Target, a winged helix-turn-helix transcriptional regulator from a Chloroflexota bacterium (possibly one domain of it): MDEVVRAGDLEIDLGRRLVRRRGEVIPLSRTEWLLLQYLAANAGKVMGTAEVLRAVWGPEYEDDIQHLRVWISRLRRKLAAGQGESPGVIKTMQGVGYMLDAEAPAGDR

Starting design, a 75-residue minibinder: SEEERQAYDALLDLMAEALVYKEENPGATLADLYDVFERQLPNFIFSGSEESIRRIKEEAKELYRKRIRLYLRAQ

Predicted complex (target, then binder):
């Protein structure tokens, strides 16, 4: 499925496994991509901390909350690079987990 | 209390943001790390009345500023 998720000025292409800003690819590490992909595939839903950890790193990581904090921060910073004043697209739901704050698919697709 | 819990959870997340920033920017100043808090706080969703959320954010800010000063002094 060639789904594109739009969040802020980003286009997250799940089919091609790329994220772009105005056509320019933002290079991500494998782990950063997997994390973004998981959030984008569930865009608009709050994904619980243990659930994200299990999905991206496996069940042995499900209790390592600090691990996820660090990777979310790294991902946020790469997605914000060159973004200017735009709001961040990854939201933290305190005590619960994380969500990619995406738009409904744009009609100009 | 619930307000204290939310403030402390936010502190832990915002400290991670600061530490990653410092890792990428070794020359980051106190002012730079305070700015990290301000830039990241809007990405955080809290629960409660508007007044409760205001108190949570203020407490998180005070805890963060104290922890960041201690962190930089230890460098």
């Amino acid at each position: 499925m060639d789904e594109v998720v739009r969040a802020g000025d980003l286009e997250i292409d799940l089919g091609r496994r790329l994220v772009r800003r105005r056509g320019e690819v933002i290079p991500l590490s494998r782990t950063e991509w997997l994390l973004l992909q998981y959030l984008a595939a569930n865009a608009g839903k709050v994904m619980g901390t243990a659930e994200v950890l299990r999905a991206v790193w496996g069940p042995e990581y499900e209790d390592d909350i600090q691990h996820l904090r660090v990777w979310i921060s790294r991902l946020r910073r790469k997605l914000a690079a060159g973004q200017g004043e735009s709001p961040g697209v990854i939201k933290t739901m305190q005590g619960v987990g994380y969500m990619l704050d995406a738009e409904a698919p744009a009609g100009d697709r | 209390s619930e307000e204290e819990r939310q403030a402390y959870d936010a502190l832990l997340d915002l400290m991670a943001e600061a530490l990653v920033y410092k890792e990428e920017n070794p020359g980051a100043t106190l002012a730079d790390l305070y700015d990290v808090f301000e830039r990241q706080l809007p990405n955080f969703i809290f629960s409660g009345s508007e007044e409760s959320i205001r108190r949570i954010k203020e407490e998180a800010k005070e805890l963060y500023r104290k922890r960041i000063r201690l962190y930089l002094r230890a460098q």

The site has a helical face, carrying the target's Arg69, Ser73, Arg74, Arg76 and Arg77, and a neighboring strand and loop running from Ile90 to Gly95. The binder lays its first helix along the helical face, while its residues 43 to 46 meet the strand and loop. All structures and outcomes here come from computer prediction, not measurement. Each step is compared with the baseline, the best design so far.

Problem: Is predicted binding gained or reduced with Val20Gln and Glu23Lys in the binder's first helix?

Solution: Reduced, by a large margin. Val20 packs against the target's Ser73 and Arg74, whereas glutamine leans on Arg77 instead. Lys23 gives up the salt bridge to the target's Arg74, and the binder's Glu17 switches its bridge from Arg76 to Arg77. Either substitution could be responsible.

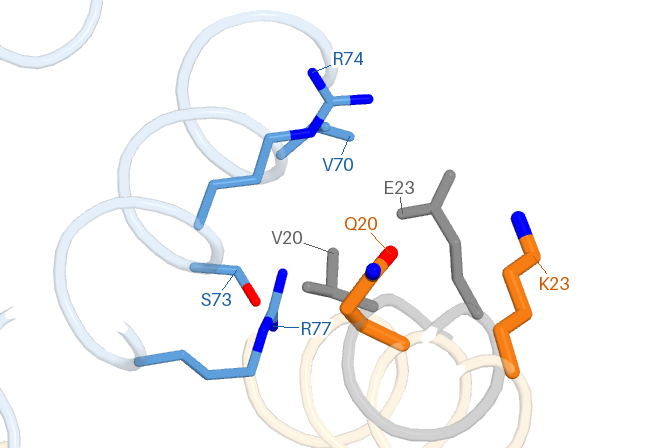
Val20Gln and Glu23Lys near the target's Ser73, Arg74 and Arg77, with old side chains gray, new ones orange and target residues blue. Each close-up shows one of several predicted models, with close polar atoms joined by dashes; the text follows the consensus of the predictions, so the two can differ.

Problem: Consider Val20Ser. Does it raise, lower or preserve predicted binding?

Solution: Lowers it. Serine only grazes the target's Ser73, Arg74 and Arg77, and the binder's Glu24 stops packing on Arg77. Valine's branched, nonpolar side chain probably fits this spot better than a small polar one.

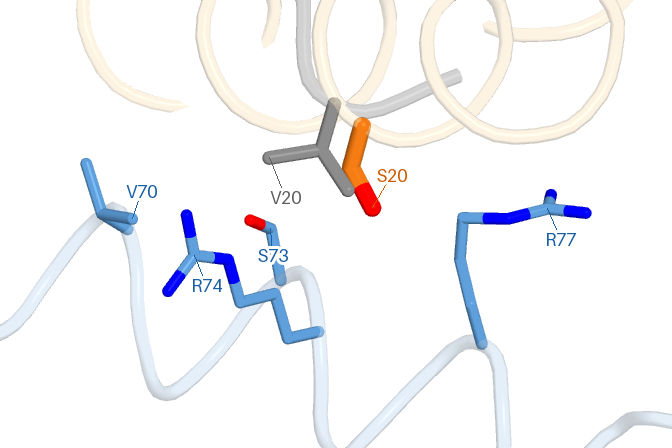
Val20Ser beside the target's Val70, Ser73, Arg74 and Arg77.

Problem: Suppose someone swapped in Asp9Glu, early in the first helix. Would the model call that an upgrade?

Solution: Yes, an upgrade. Aspartate hardly reaches the target's Arg69, but glutamate forms a salt bridge with it. The extra methylene likely brings the same charge within range. This design becomes the baseline.

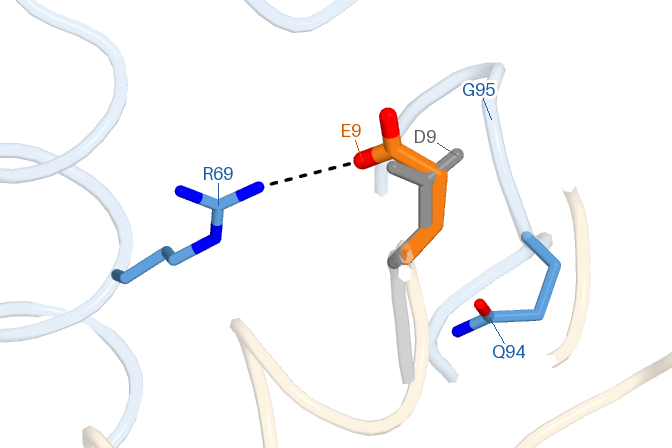
Asp9Glu with the target's Arg69, Gln94 and Gly95.

Problem: Is predicted binding gained or reduced with Leu12Trp, Asp13Thr and Glu24Asp?

Solution: Sharply reduced. The model cannot place this binder reliably, so its new contacts are unknown. In the baseline, Leu12 packs on the target's Arg69, Asp13 bridges to Arg69 and hydrogen-bonds to Gln94, and Glu24 bridges to Arg77. Added bulk and lost charge beside Arg69 are plausible causes, though neither is isolated.

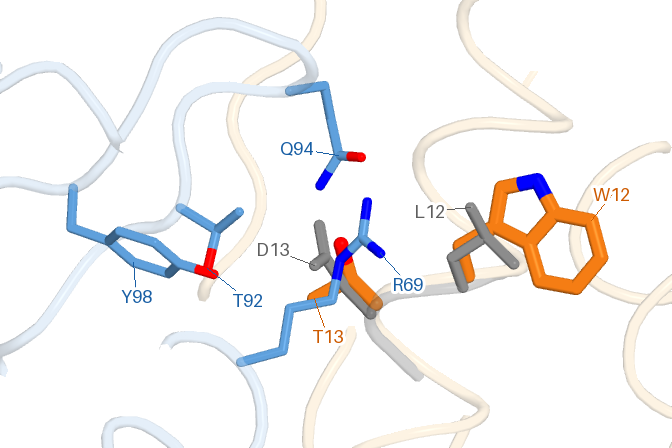
Asp13Thr and Leu12Trp near the target's Arg69, Thr92, Gln94 and Tyr98.

Problem: Consider Glu23Lys alone. Does it raise, lower or preserve modelled binding?

Solution: Lowers it. The salt bridge with the target's Arg74 gives way to two positive charges sitting close together. Attraction has probably become repulsion, and the charge reversal may also account for part of the loss in the first step.

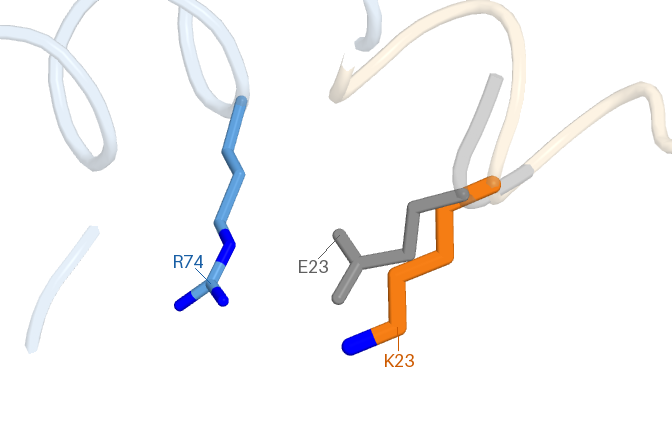
Glu23Lys next to the target's Arg74.

Problem: Suppose the binder took Asp13Val and Ala16Gly. Would that be a predicted upgrade?

Solution: No, a severe downgrade, with no dependable bound arrangement. Both original residues pack on the target's Arg69. Valine cannot supply Asp13's salt bridge or hydrogen bond, while glycine removes a methyl group and tends to loosen helices. Either or both may matter.

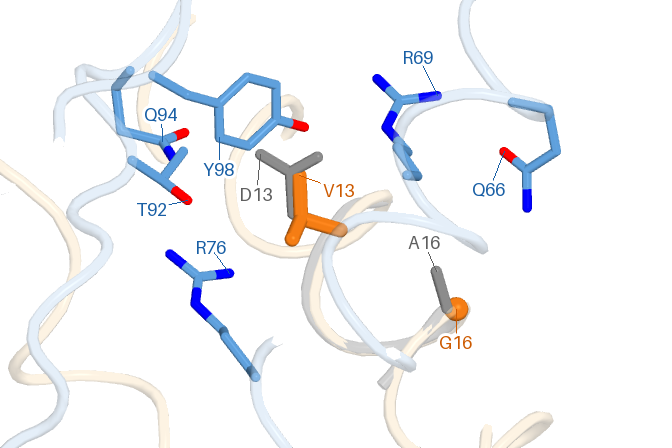
Asp13Val and Ala16Gly, overlaid on the earlier design's pose, near the target's Gln66, Arg69 and Gln94.

Problem: Is computed binding gained or reduced with Glu9Ala and Phe44Trp?

Solution: Greatly reduced, and the binder's position becomes uncertain. Alanine cannot keep the recently acquired bridge to the target's Arg69. Phe44, in the binder's loop, rests on the target's Thr92 and Gln94, where tryptophan's larger ring may fit poorly.

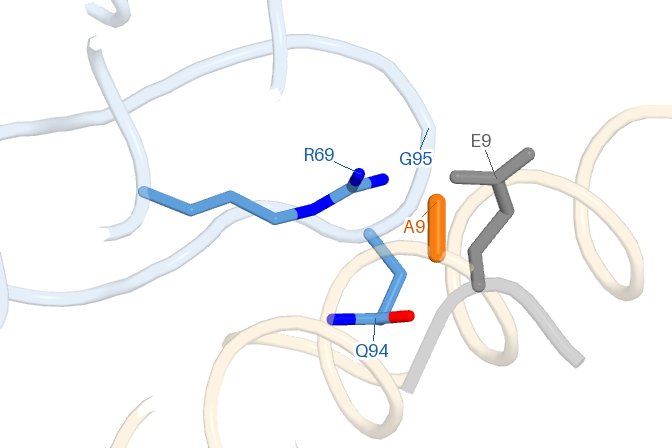
Glu9Ala, overlaid on the earlier design's pose, with the target's Arg69, Gln94 and Gly95.

Problem: Consider Arg5Lys, Ala16Leu and Glu23Gln. Do they raise, lower or preserve predicted binding?

Solution: They lower it steeply, leaving no trustworthy pose. Arg5 only brushes the target, so the other positions are likelier causes. Leucine may be too large where Ala16 meets the target's Arg69, and neutral glutamine cannot form Glu23's salt bridge with Arg74.

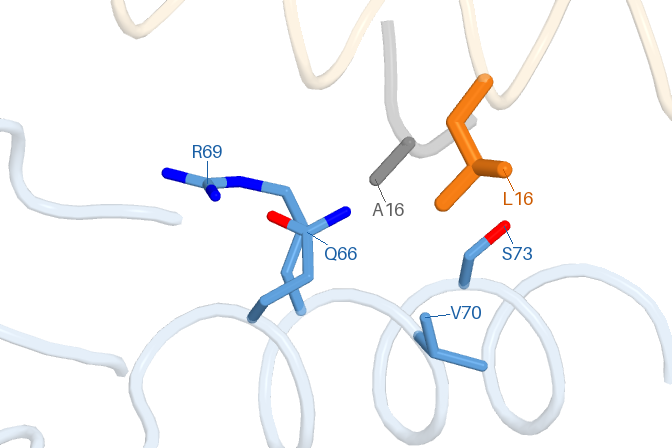
Ala16Leu among the target's Gln66, Arg69, Val70 and Ser73.

Problem: Suppose someone introduced Asp13Asn, Glu24Arg and Phe44Arg. Would that be an upgrade in the model?

Solution: No, a major downgrade, and the model settles on no clear placement. The binder loses the acids that pair with the target's Arg69 and Arg77, along with the ring lying on Thr92 and Gln94. Every substitution makes it more positive, which probably suits this arginine-rich site badly.

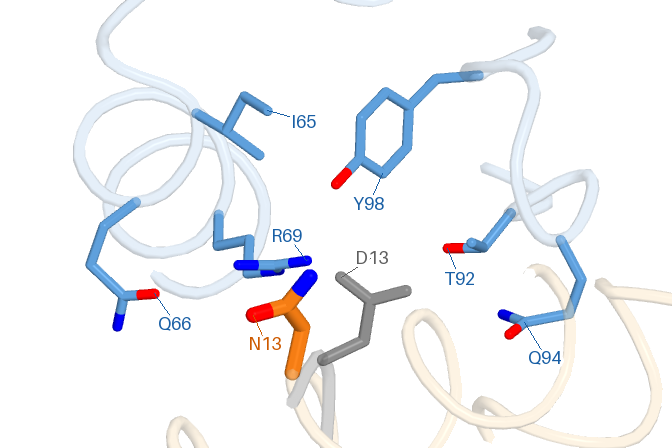
Asp13Asn, overlaid on the earlier design's pose, near the target's Arg69, Thr92, Gln94 and Tyr98.

Problem: Is predicted binding gained or reduced with Asn43Tyr, Ser47Lys and Lys57Tyr?

Solution: Much reduced, without a reliable docked structure. Only Asn43, at the end of the binder's second helix, has steady contacts in the baseline: it hydrogen-bonds to the backbone of the target's Gly88 and pairs backbone to backbone with Thr92. Tyrosine might disturb that fit, although the other substitutions could affect the binder's fold.

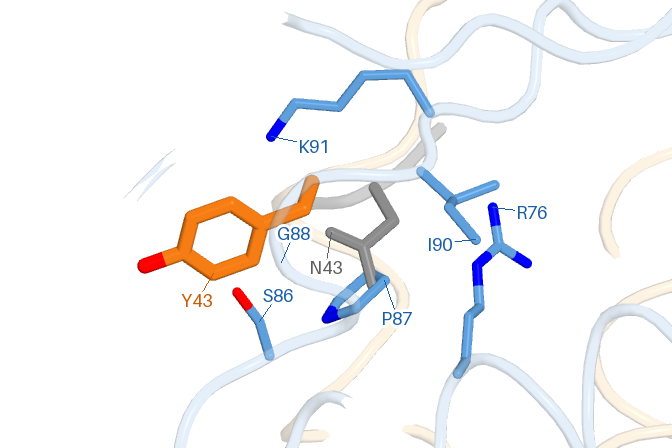
Asn43Tyr near the target's Arg76, Gly88, Ile90 and Lys91.

Problem: Consider Ala7Ile, Tyr21Ala and Glu24Asp, all in the first helix. Do they raise, lower or preserve expected binding?

Solution: They raise it. Position 7 has no steady target contact before or after. Ala21 gives up most of tyrosine's packing on the target's Arg77, while Asp24 keeps both packing and salt bridge there. The binder's Asp13 also stops packing on Arg69. These contacts do not explain the gain, but they show that position 24 can take either acid. All three substitutions enter the baseline.

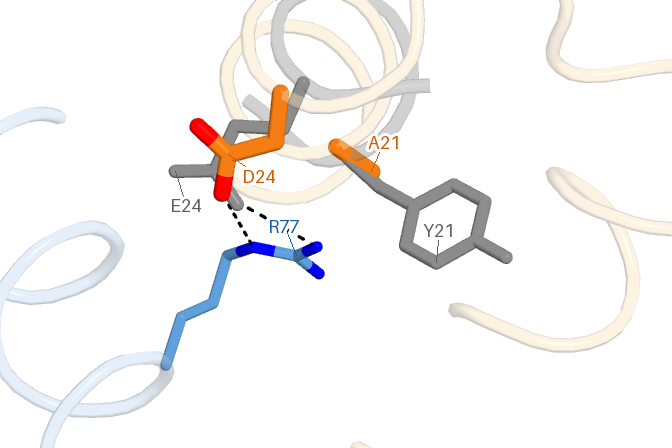
Glu24Asp and Tyr21Ala beside the target's Arg77.

Problem: Suppose the binder received Asp13Tyr, Pro42Trp and Phe44Gln. Would that be a computed upgrade?

Solution: No, a large downgrade, with the binding geometry unresolved. Tyrosine removes the charge facing the target's Arg69, and glutamine removes the ring against Thr92 and Gln94. Pro42 scarcely meets the target's Lys91, but replacing it could reshape the approach to the binder's loop.

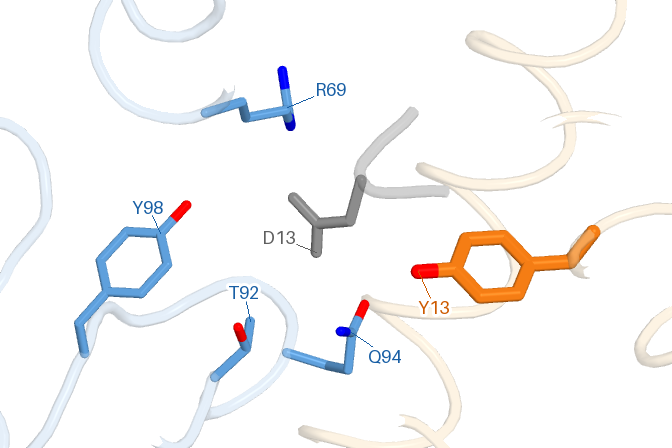
Asp13Tyr, overlaid on the earlier design's pose, near the target's Arg69, Thr92, Gln94 and Tyr98.

Problem: Is modelled binding gained or reduced with Ala10Ile and Leu12Asp?

Solution: Gained. Ala10 offers the target's Gln94 a backbone hydrogen bond, whereas isoleucine packs against it. Asp12 packs on the target's Arg69 as leucine does, adding negative charge nearby without forming a salt bridge. The binder's Asp13 regains its packing on Arg69, and Glu9 trades its bridge for a hydrogen bond to the backbone of the target's Gly95. Better packing or a better charge match could explain the gain, and both substitutions join the baseline.

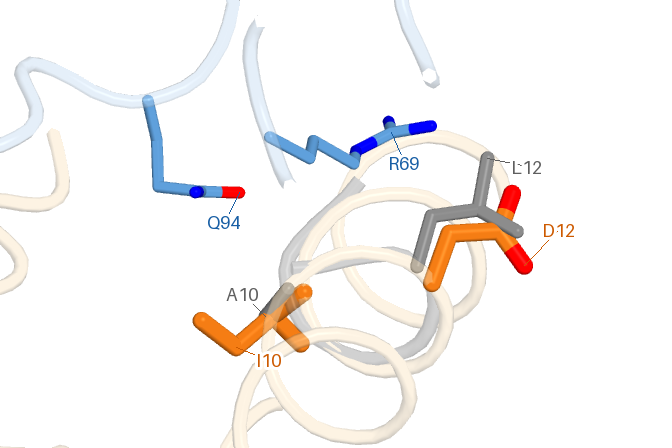
Ala10Ile and Leu12Asp with the target's Arg69 and Gln94.

Problem: Consider Glu17Val, Phe44His and Phe46Ala. Do they raise, lower or preserve predicted binding?

Solution: They lower it greatly. Val17 still packs on the target's Ser73 but loses glutamate's hydrogen bond to it and the salt bridge to Arg76. His44 stays on the target's Thr92 and adds a hydrogen bond to Gln94, while Ala46 surrenders most of phenylalanine's contact with Gln94. The losses apparently outweigh that bond and small gains elsewhere.

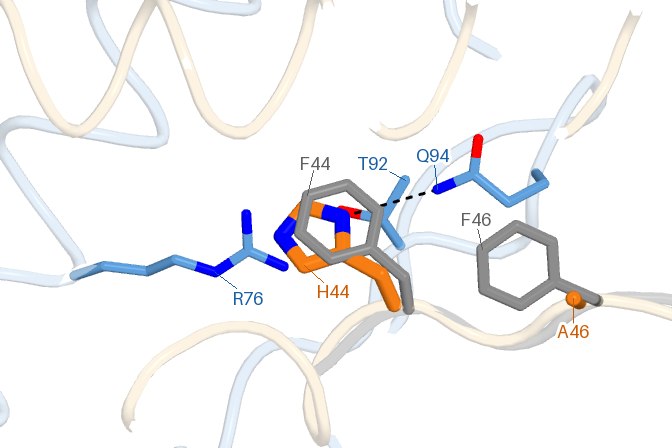
Phe44His and Phe46Ala near the target's Arg76, Thr92 and Gln94.

Problem: Suppose someone swapped in Glu17Pro, Ala21Asp and Arg39Lys. Would that be a predicted upgrade?

Solution: No, a steep downgrade. Asp21 gains a salt bridge to the target's Arg77, and position 39 remains peripheral. Pro17 packs on the target's Arg69, Val70 and Ser73 but loses glutamate's polar links. The binder's Glu9, Ile10 and Asp13 also lose their hold on the target's Gln94 and Gly95, which suggests that proline distorts or shifts the helix.

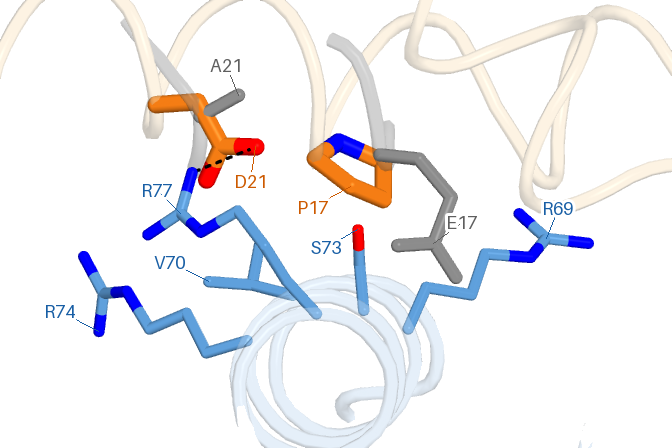
Glu17Pro and Ala21Asp, with the old binder overlaid on the new pose, near the target's Arg69, Ser73 and Arg77.

Problem: Is computed binding gained or reduced with Phe46Arg in the binder's loop?

Solution: Heavily reduced. Arginine still packs on the target's Gln94, and the binder's Phe44 and Ile45 even gain packing, so the contacts do not account for the drop. Phenylalanine's ring may help shape the loop, or the added positive charge may be unwelcome.

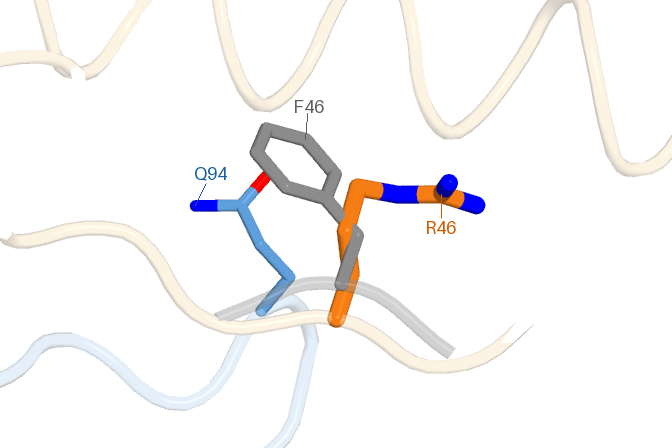
Phe46Arg against the target's Gln94.

Problem: Consider Glu17Tyr. Does it raise, lower or preserve predicted binding?

Solution: Lowers it. Tyrosine packs on the target's Ser73, Arg76 and Arg77 and makes a backbone hydrogen bond to Ser73, but the bridge to Arg76 disappears. The binder's Ile10 and Asp13 also let go of the target's Gln94, and Glu23 loses its bridge to Arg74. Broader packing seems a poor exchange for a well-placed acid.

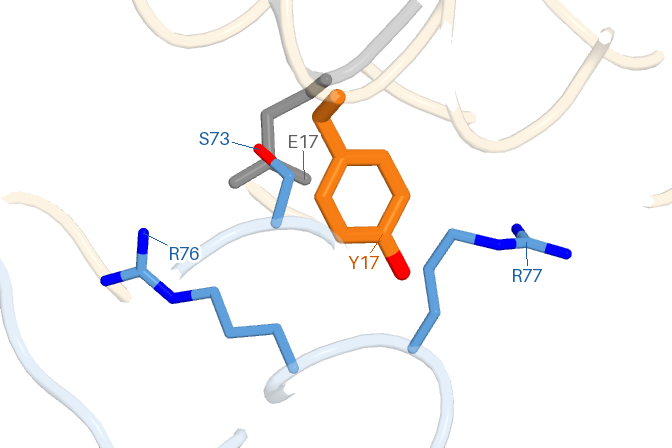
Glu17Tyr beside the target's Ser73, Arg76 and Arg77.

The best design overall carries Ala7Ile, Asp9Glu, Ala10Ile, Leu12Asp, Tyr21Ala and Glu24Asp. It is predicted to bind far better than the start, with a confidently modelled interface.

Final design: SEEERQIYEILDDLMAEALVAKEDNPGATLADLYDVFERQLPNFIFSGSEESIRRIKEEAKELYRKRIRLYLRAQ

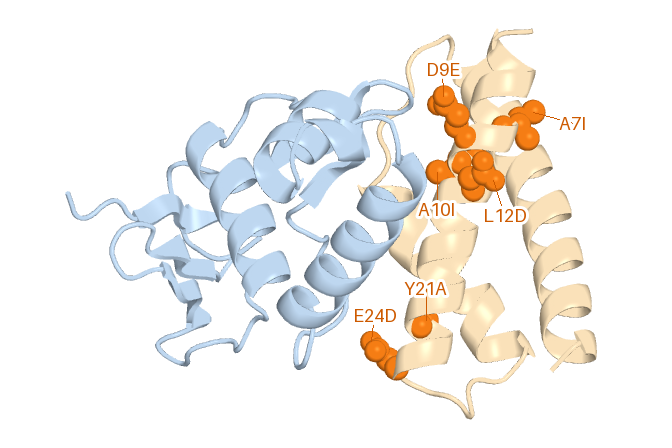
The final complex, with the target pale blue, the binder pale orange and side chains that differ from the start as orange spheres.

For this target, the predictions favor a helix that presents acids to the arginines: the binder's Asp13 to the target's Arg69, Glu17 to Arg76 and Ser73, Glu23 to Arg74, and either acid at position 24 to Arg77. Single substitutions support the acids at 17 and 23, and glutamate over aspartate at 9, while the case for 13 and 24 rests on contacts and combined changes. Between the acids, the favored design keeps compact nonpolar residues, Ala16 against the target's Arg69 and Val20 against Val70, Ser73, Arg74 and Arg77. Ile10 and Asp12 are favored as a pair.

At the target's strand and loop, the predictions favor keeping the binder's Asn43 and Ile45, whose backbones pair with Thr92 and Gln94, together with Phe44 on Thr92 and Phe46 on Gln94. They argue against positive charge at binder positions 23 and 46, serine at 20 and tyrosine at 17. With less certainty, they also discourage proline within the first helix and any loss of the acid at 13.